Researcher: The site on this target, the fructose-specific IIA component of a Lactobacillales PTS system, mixes greasy methionines and leucines with histidines and charged side chains. A binder has to cover the first kind without leaving the second buried and unpaired.

The target sequence is: MIDKNLIRVDVDMPLKKDVFAYLAGLVVENGYADDTDQVYKSLLSREEEGTTGMMDGFAIPHAKSQAVIKPGITVLKLKNGVEWESMDGKLIDSVIALFIPETEVGSTHLTYLSKIARILMKNDFKNYFKEAHEIEEIETVFNKYLEL

The starting design, a 70-residue minibinder, is: GKKELTKEEKLAEELRQMMIHDAVQDIKKAGLDNKEETKDIEKFAKILSKIFGVPAKDLEKEILEKVENQ

Computed backbone of the complex, before any changes:
């Protein structure tokens, strides 16, 4: 089940790195991680390996970190599009981020990523997600499509 | 190849490449012996095969080549 405490709407950040800082703070605030700086650096490190900006305004930033206490999925609807070097050149306004403890075996983060990938390949999920404007609507869409 | 990829096919290919990259990095960072490395490659390949419909053995070969060359 998605945690609605990790869902935020109307998030206004100018740069990708500001979004990463926001995500790191959010997961620490909610008990999913215990060191904001370490989570932030892990997001940056993964992004340097290759963009997490996909298509149609979606990005899936993710990090495996010793600071992450339990697996977490965050969801942001960005108020203004953010440059992310995405595959189709579009700005990102829809962020689905994944946080995995370093102590998890390597296949665990791929299992979580696979669930996110499957719903992103479904056009009806993307349409419902884009139409949702409130946290409860986003929670409902994810609970319908994402099976954890 | 010669056909135009749909938006769905382009997204699937990008997701596949991202997940292969992540698997390769996890294996390299783990520093495992050859026996345990082979088991991890097989596990990752099975996960990716279920998502993308590519034979697991083809994925094992691709991951191994990238681990050895990167």
């Amino acid at each position: 089940m998605i945690d609605k405490n990790l869902i935020r709407v109307d998030v206004d950040m100018p740069l990708k790195k500001d979004v990463f800082a926001y995500l790191a703070g959010l997961v620490v605030e909610n008990g999913y991680a215990d060191d904001t700086d370490q989570v932030y650096k892990s997001l940056l490190s993964r992004e340097e390996e290759g963009t997490t900006g996909m298509m149609d305004g979606f990005a899936i930033p993710h990090a495996k970190s010793q600071a992450v206490i339990k697996p977490g999925i965050t969801v942001l609807k960005l108020k203004n599009g953010v440059e992310w070097e995405s595959m189709d050149g579009k700005l990102i306004d829809s962020v689905i981020a994944l946080f995995i403890p370093e102590t998890e075996v390597g296949s665990t983060h791929l299992t979580y990523l696979s669930k996110i990938a499957r719903i992103l390949m479904k056009n009806d999920f993307k349409n419902y997600f884009k139409e949702a404007h409130e946290i409860e609507e986003i929670e409902t869409v994810f609970n319908k499509y994402l099976e954890l | 190849g010669k056909k135009e990829l749909t938006k769905e096919e382009k997204l699937a290919e990008e997701l596949r490449q991202m997940m292969i990259h992540d698997a390769v990095q996890d294996i390299k960072k783990a520093g495992l012996d050859n026996k345990e490395e082979t088991k991890d490659i097989e596990k990752f390949a099975k996960i990716l095969s279920k998502i993308f419909g590519v034979p697991a053995k083809d994925l094992e070969k691709e991951i191994l080549e990238k681990v050895e060359n990167q």

Modeller: Every structure and every effect on binding here is computed, not measured. Each variant is built on the best design so far, the incumbent, and compared with it.

Researcher: Up, down or flat: binding after K10R, in the binder's first helix?

Modeller: Flat, in the prediction. Lysine and arginine both rest against target M55, offering a similar long chain and the same charge. K10 stays.

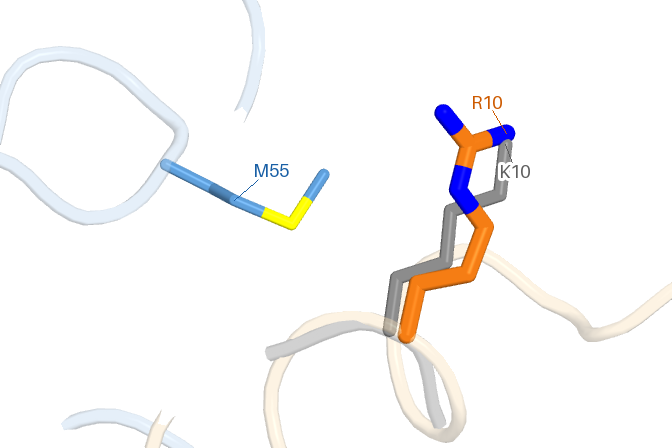
K10R beside target M55, with the old side chain gray, the new one orange and target residues blue. The close-ups each come from a single predicted structure, whose polar contacts are dashed; the discussion ignores those that don't recur across predictions.

Researcher: Does D22L, in the same helix, leave affinity intact?

Modeller: No, predicted affinity drops sharply. Binder D22 forms a salt bridge with target R46, hydrogen-bonds to target H62 and touches target H109. Leucine can make neither polar interaction, which probably explains why the variant has no reliable placement.

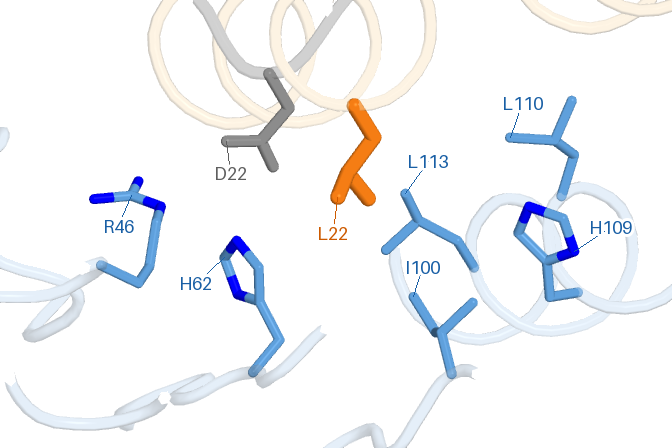
D22L with target R46, H62 and H109.

Researcher: What should M18W+K50D, one change in each helix, do to complex formation?

Modeller: It is predicted to be about unaffected. Binder M18 lies against target M54, I60 and H62. Tryptophan keeps these, adds target T52, M87 and L113, and hydrogen-bonds to the target's T51 backbone. Binder position 50 only grazes target R118 either way. Losses elsewhere, including binder F44's contacts with target G106 and S107, may offset the gains. Neither change is kept.

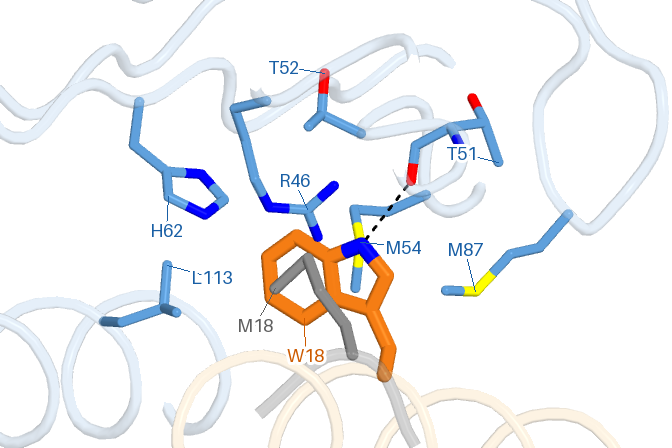
M18W among target T51, M54, H62 and M87.

Researcher: Does D26E, in the first helix, improve complementarity?

Modeller: No, modelled binding worsens. Binder D26 touches and hydrogen-bonds to target H109, whereas the variant cannot be placed with confidence. The charge is the same, so glutamate's extra length is the likely problem.

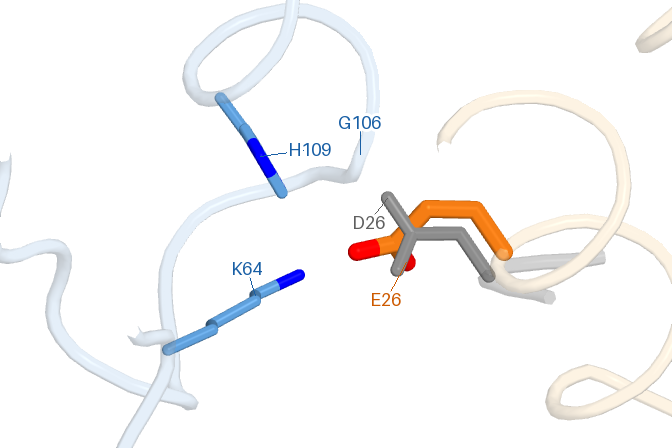
D26E near target K64, G106 and H109.

Researcher: Is binding up, down or flat after L15R+D22L, both in the first helix?

Modeller: Far down, by prediction, with no dependable pose. Binder L15 normally nestles among target M54, A117 and M121, an unpromising place for a charge. But D22L is very damaging alone, so arginine's share is unknown.

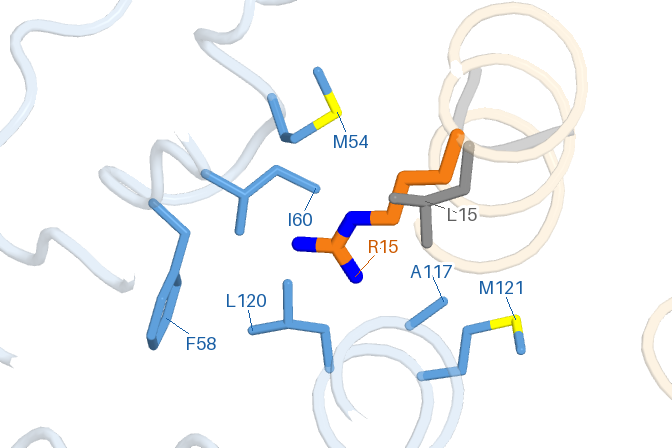
L15R, laid onto the earlier design's pose, with target M54, A117 and M121.

Researcher: Does affinity survive E8Y, early in the first helix?

Modeller: It is predicted to drop. Binder E8 hydrogen-bonds to target N123, and with tyrosine the docking becomes uncertain. A bulky ring may be unable to reproduce that bond.

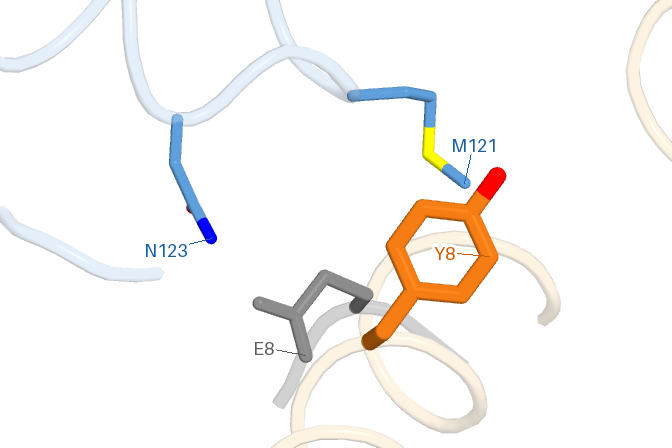
E8Y beside target M121 and N123.

Researcher: Predict the effect of M19I, midway along that helix, on complex formation.

Modeller: Little change is expected, so M19 stays. Methionine meets target L110, L113 and S114. Isoleucine keeps the last two, while binder A23 picks up target L110. Another modest hydrophobic residue apparently serves as well.

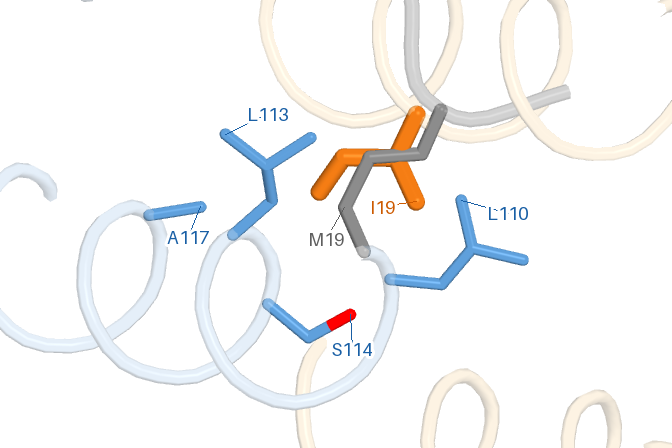
M19I with target L110, L113 and S114.

Researcher: Does the nearby H21M improve the fit?

Modeller: No, computed binding worsens. Binder H21 leans on target E49 and hydrogen-bonds to it. Methionine offers that carboxylate no donor, a plausible reason why no trustworthy pose emerges.

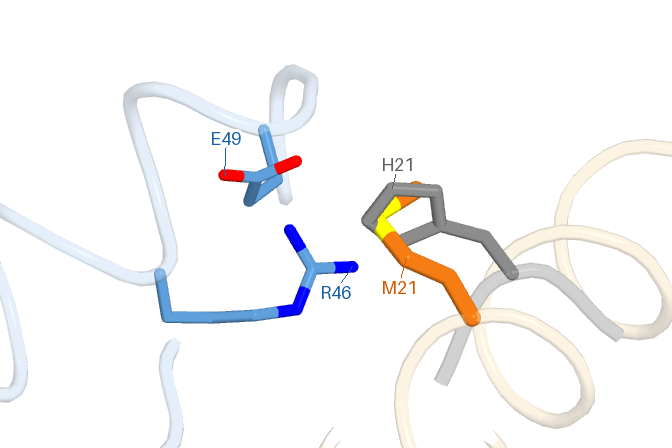
H21M beside target R46 and E49.

Researcher: Up, down or flat after M19H+Q25H, both in the first helix?

Modeller: Predicted binding is far down, and the placement is unresolved. Binder Q25 only brushes target E49, whereas M19 sits against the target's leucines. A polar ring at 19 is the likelier culprit, but neither change is isolated.

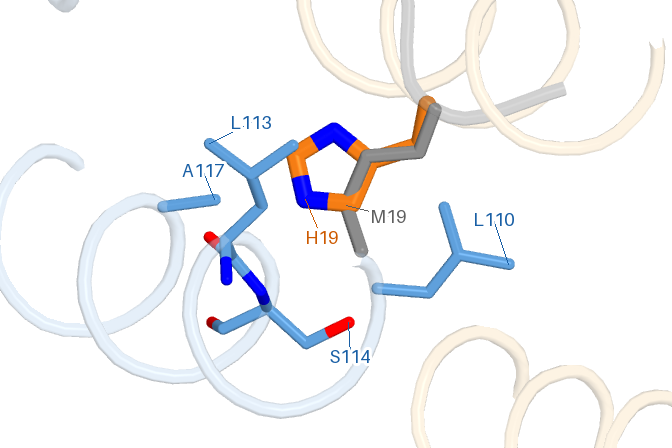
M19H with target L110, L113 and S114.

Researcher: Does D40L, in the second helix, leave affinity intact?

Modeller: Predicted affinity actually rises greatly. Aspartate has no stable partner on the target, while leucine reaches target G106. Binder A23 and L48 also gain target L110, and binder K7 gains target M55. Replacing an unpaired charge with a hydrophobic group may let the binder settle closer. This variant becomes the incumbent.

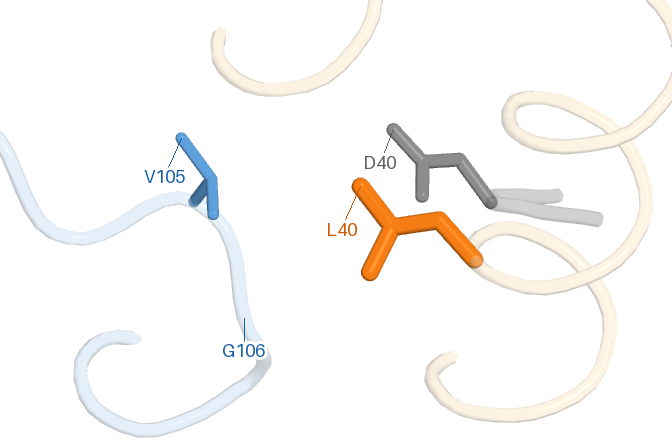
D40L beside target V105 and G106.

Researcher: What is the forecast for complex formation with A23F, in the first helix?

Modeller: It is predicted to be strongly disfavoured. Alanine touches target L110, but phenylalanine finds no steady contact, and binder M19 and L48 lose that leucine too. The space seems too tight for a ring.

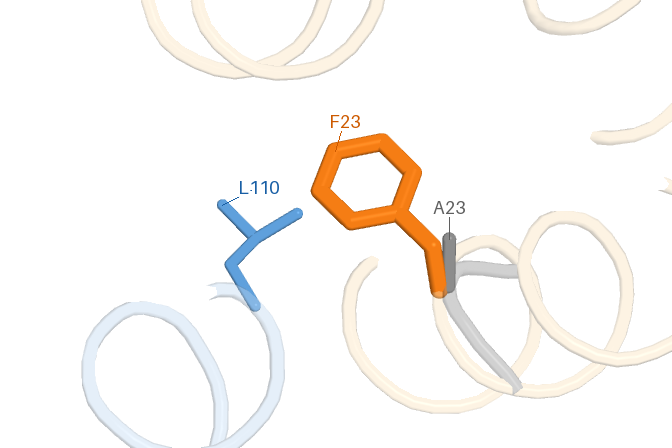
A23F beside target L110.

Researcher: Does K7W, near the start of that helix, improve complementarity?

Modeller: No, modelled binding is much worse. In the incumbent, K7 lies along target M55 and forms a salt bridge with target D56. Tryptophan touches target D56 and K126 but cannot pair charges. That loss seems to outweigh any relief from repulsion by target K90.

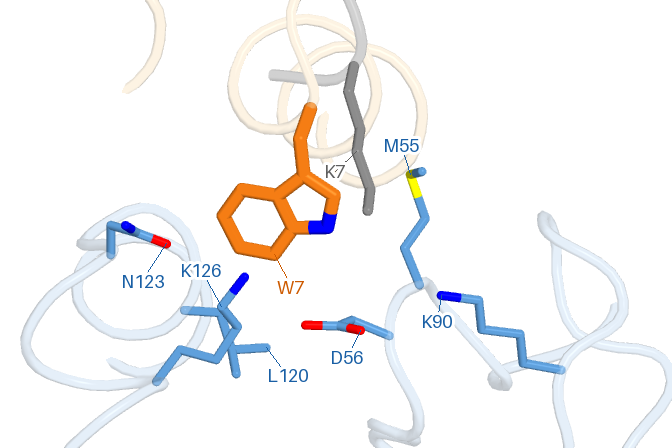
K7W with target M55, D56, K90 and K126.

Researcher: Which way does binding go after E14R, also in the first helix?

Modeller: Up, in the prediction. Glutamate touches target M87, and arginine reaches target M54 as well, though binder M18 gives up that contact. Its longer chain may cover these methionines better. E14R joins D40L in the incumbent.

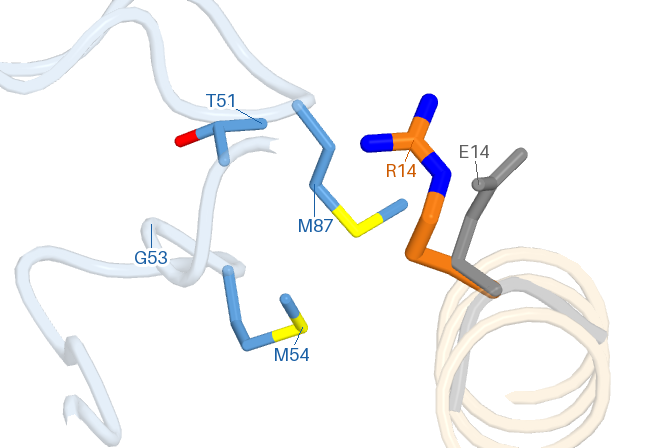
E14R with target M54 and M87.

Researcher: Does F44M+I51L, in the second helix, preserve affinity?

Modeller: Computed affinity actually increases. Binder M44 keeps phenylalanine's partners, target S107 and L110. Binder L51 keeps target S114 and R118 and adds M121, while binder L40 gains target S107. The reshaped side chains may seat the helix better, though neither can be credited alone. Both are carried forward.

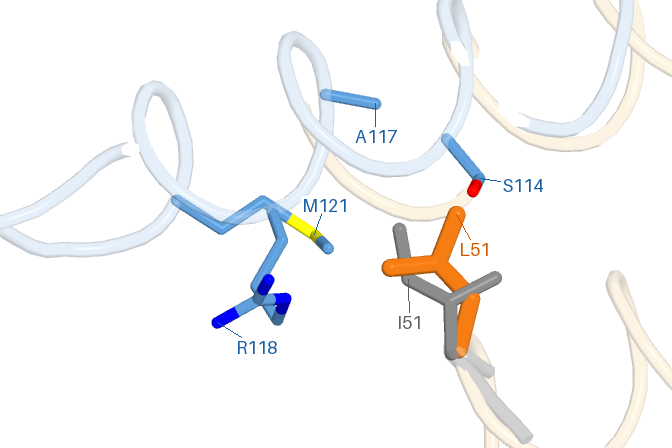
I51L with target S114, R118 and M121.

Researcher: Back in the first helix, predict how M19Y affects complex formation.

Modeller: It is expected to be heavily disfavoured. Tyrosine trades target S114 for I60 and A117 and hydrogen-bonds to the target's L113 backbone. However, binder M18 loses target H62, binder H21 no longer leans on target E49, and binder I47 loses target T111. The ring probably fits at its neighbours' expense.

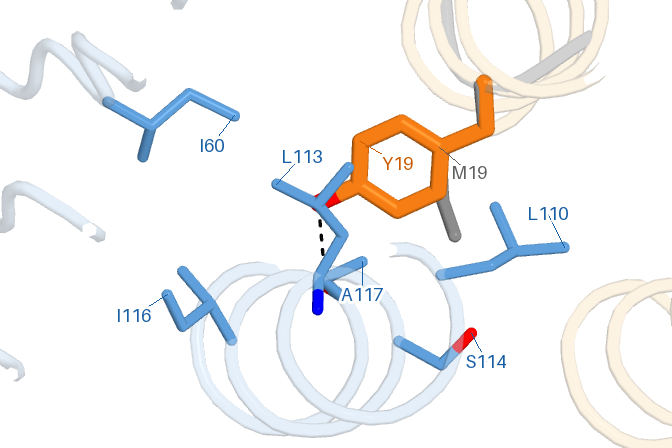
M19Y among target I60, L110, L113 and A117.

Researcher: Does L15E, a turn earlier, make the surfaces match better?

Modeller: No, predicted binding worsens greatly. Glutamate keeps target M54 but loses A117 and M121, and binder K7's salt bridge to target D56 disappears. Burying a charge in this hydrophobic patch is probably costly.

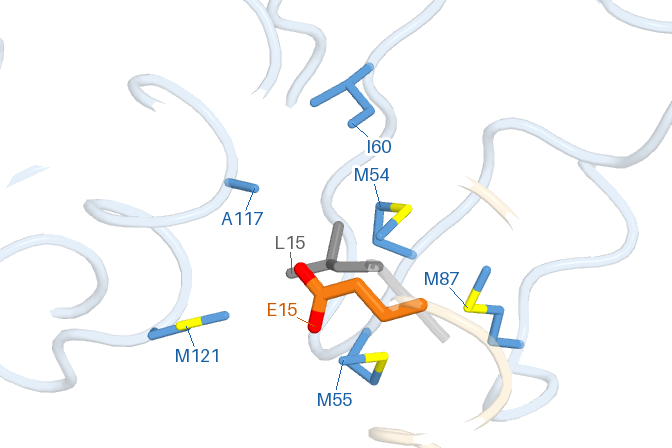
L15E among target M54, A117 and M121.

Researcher: Up, down or flat: F52E, in the second helix?

Modeller: Down, as modelled. Phenylalanine rests on target M121, while glutamate has no lasting contact, and binder E8 loses its hydrogen bond to target N123. Despite some new contacts elsewhere, that methionine appears to prefer a nonpolar cover here.

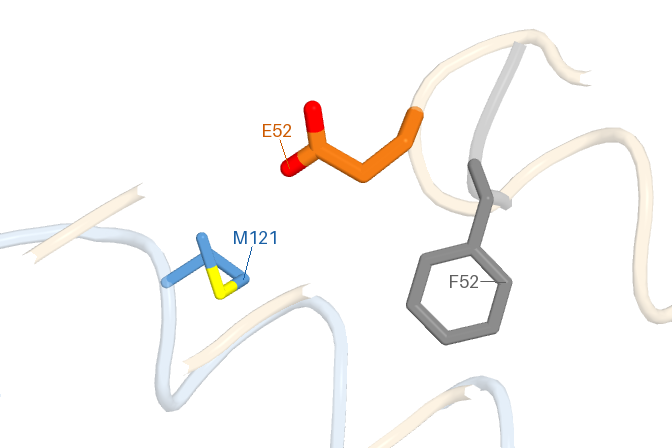
F52E beside target M121.

Researcher: Does K10R leave affinity intact in the present incumbent?

Modeller: Yes, predicted affinity is about the same. Lysine now only skims target M87, and arginine skims target M55 and M87, suggesting a peripheral position. K10 stays.

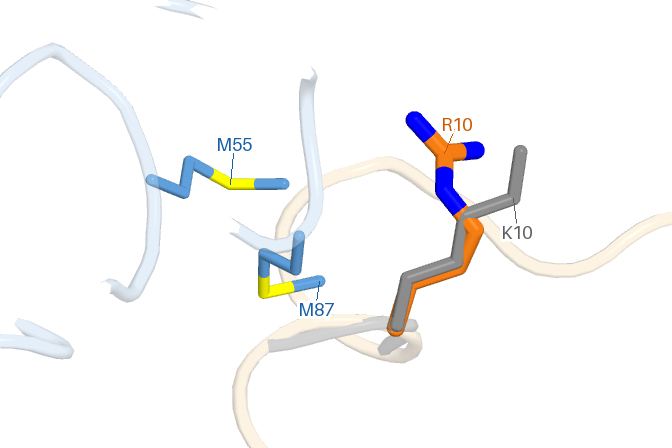
K10R near target M55 and M87.

Researcher: How should K43A, in the second helix, affect complex formation?

Modeller: Hardly at all, by prediction. Lysine's contact with target S107 fades to a light touch with alanine, so it seems to contribute little. The incumbent is unchanged.

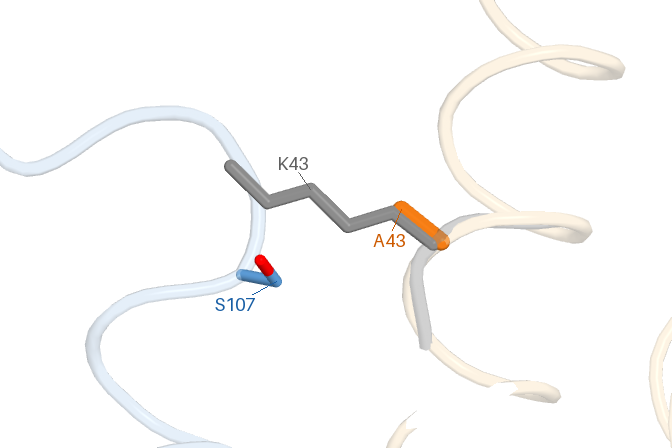
K43A beside target S107.

Researcher: Which design comes out best overall?

Modeller: The one carrying E14R+D40L+F44M+I51L. Its predicted binding is far better than the start's, and its interface is modelled with confidence.

Its sequence is: GKKELTKEEKLAERLRQMMIHDAVQDIKKAGLDNKEETKLIEKMAKILSKLFGVPAKDLEKEILEKVENQ

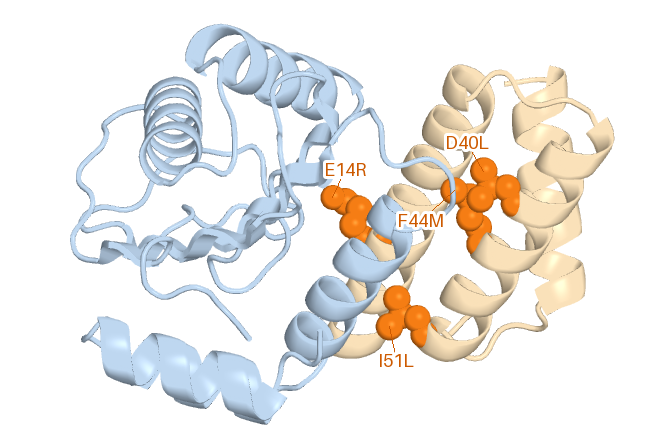
The final complex, with the target pale blue, the binder pale orange and side chains that differ from the start as orange spheres.

Researcher: So what does this target want from a binder?

Modeller: The predictions favour closely matched polar groups on the first helix: D22 for target R46 and H62, D26 for target H109, H21 for target E49, E8 for target N123 and K7 for target D56.

Between them, they favour hydrocarbon over the target's methionines, from binder L11, L15 and the long stem of R14. Against the target helix bearing L110 and L113, they prefer methionine or isoleucine at binder position 19 and a small alanine at 23. On the second helix, they favour leucine at 40 against target G106, M44 together with L51, and F52 over target M121. Binder positions 10, 18, 43 and 50 tolerate the changes tried.

They argue against charge at binder positions 15 and 52, aspartate at 40, rings at 19 and 23, and swapping the polar partners for greasy residues. Even lengthening D26 is predicted to hurt, and a larger side chain's extra contacts can come at the cost of those around it.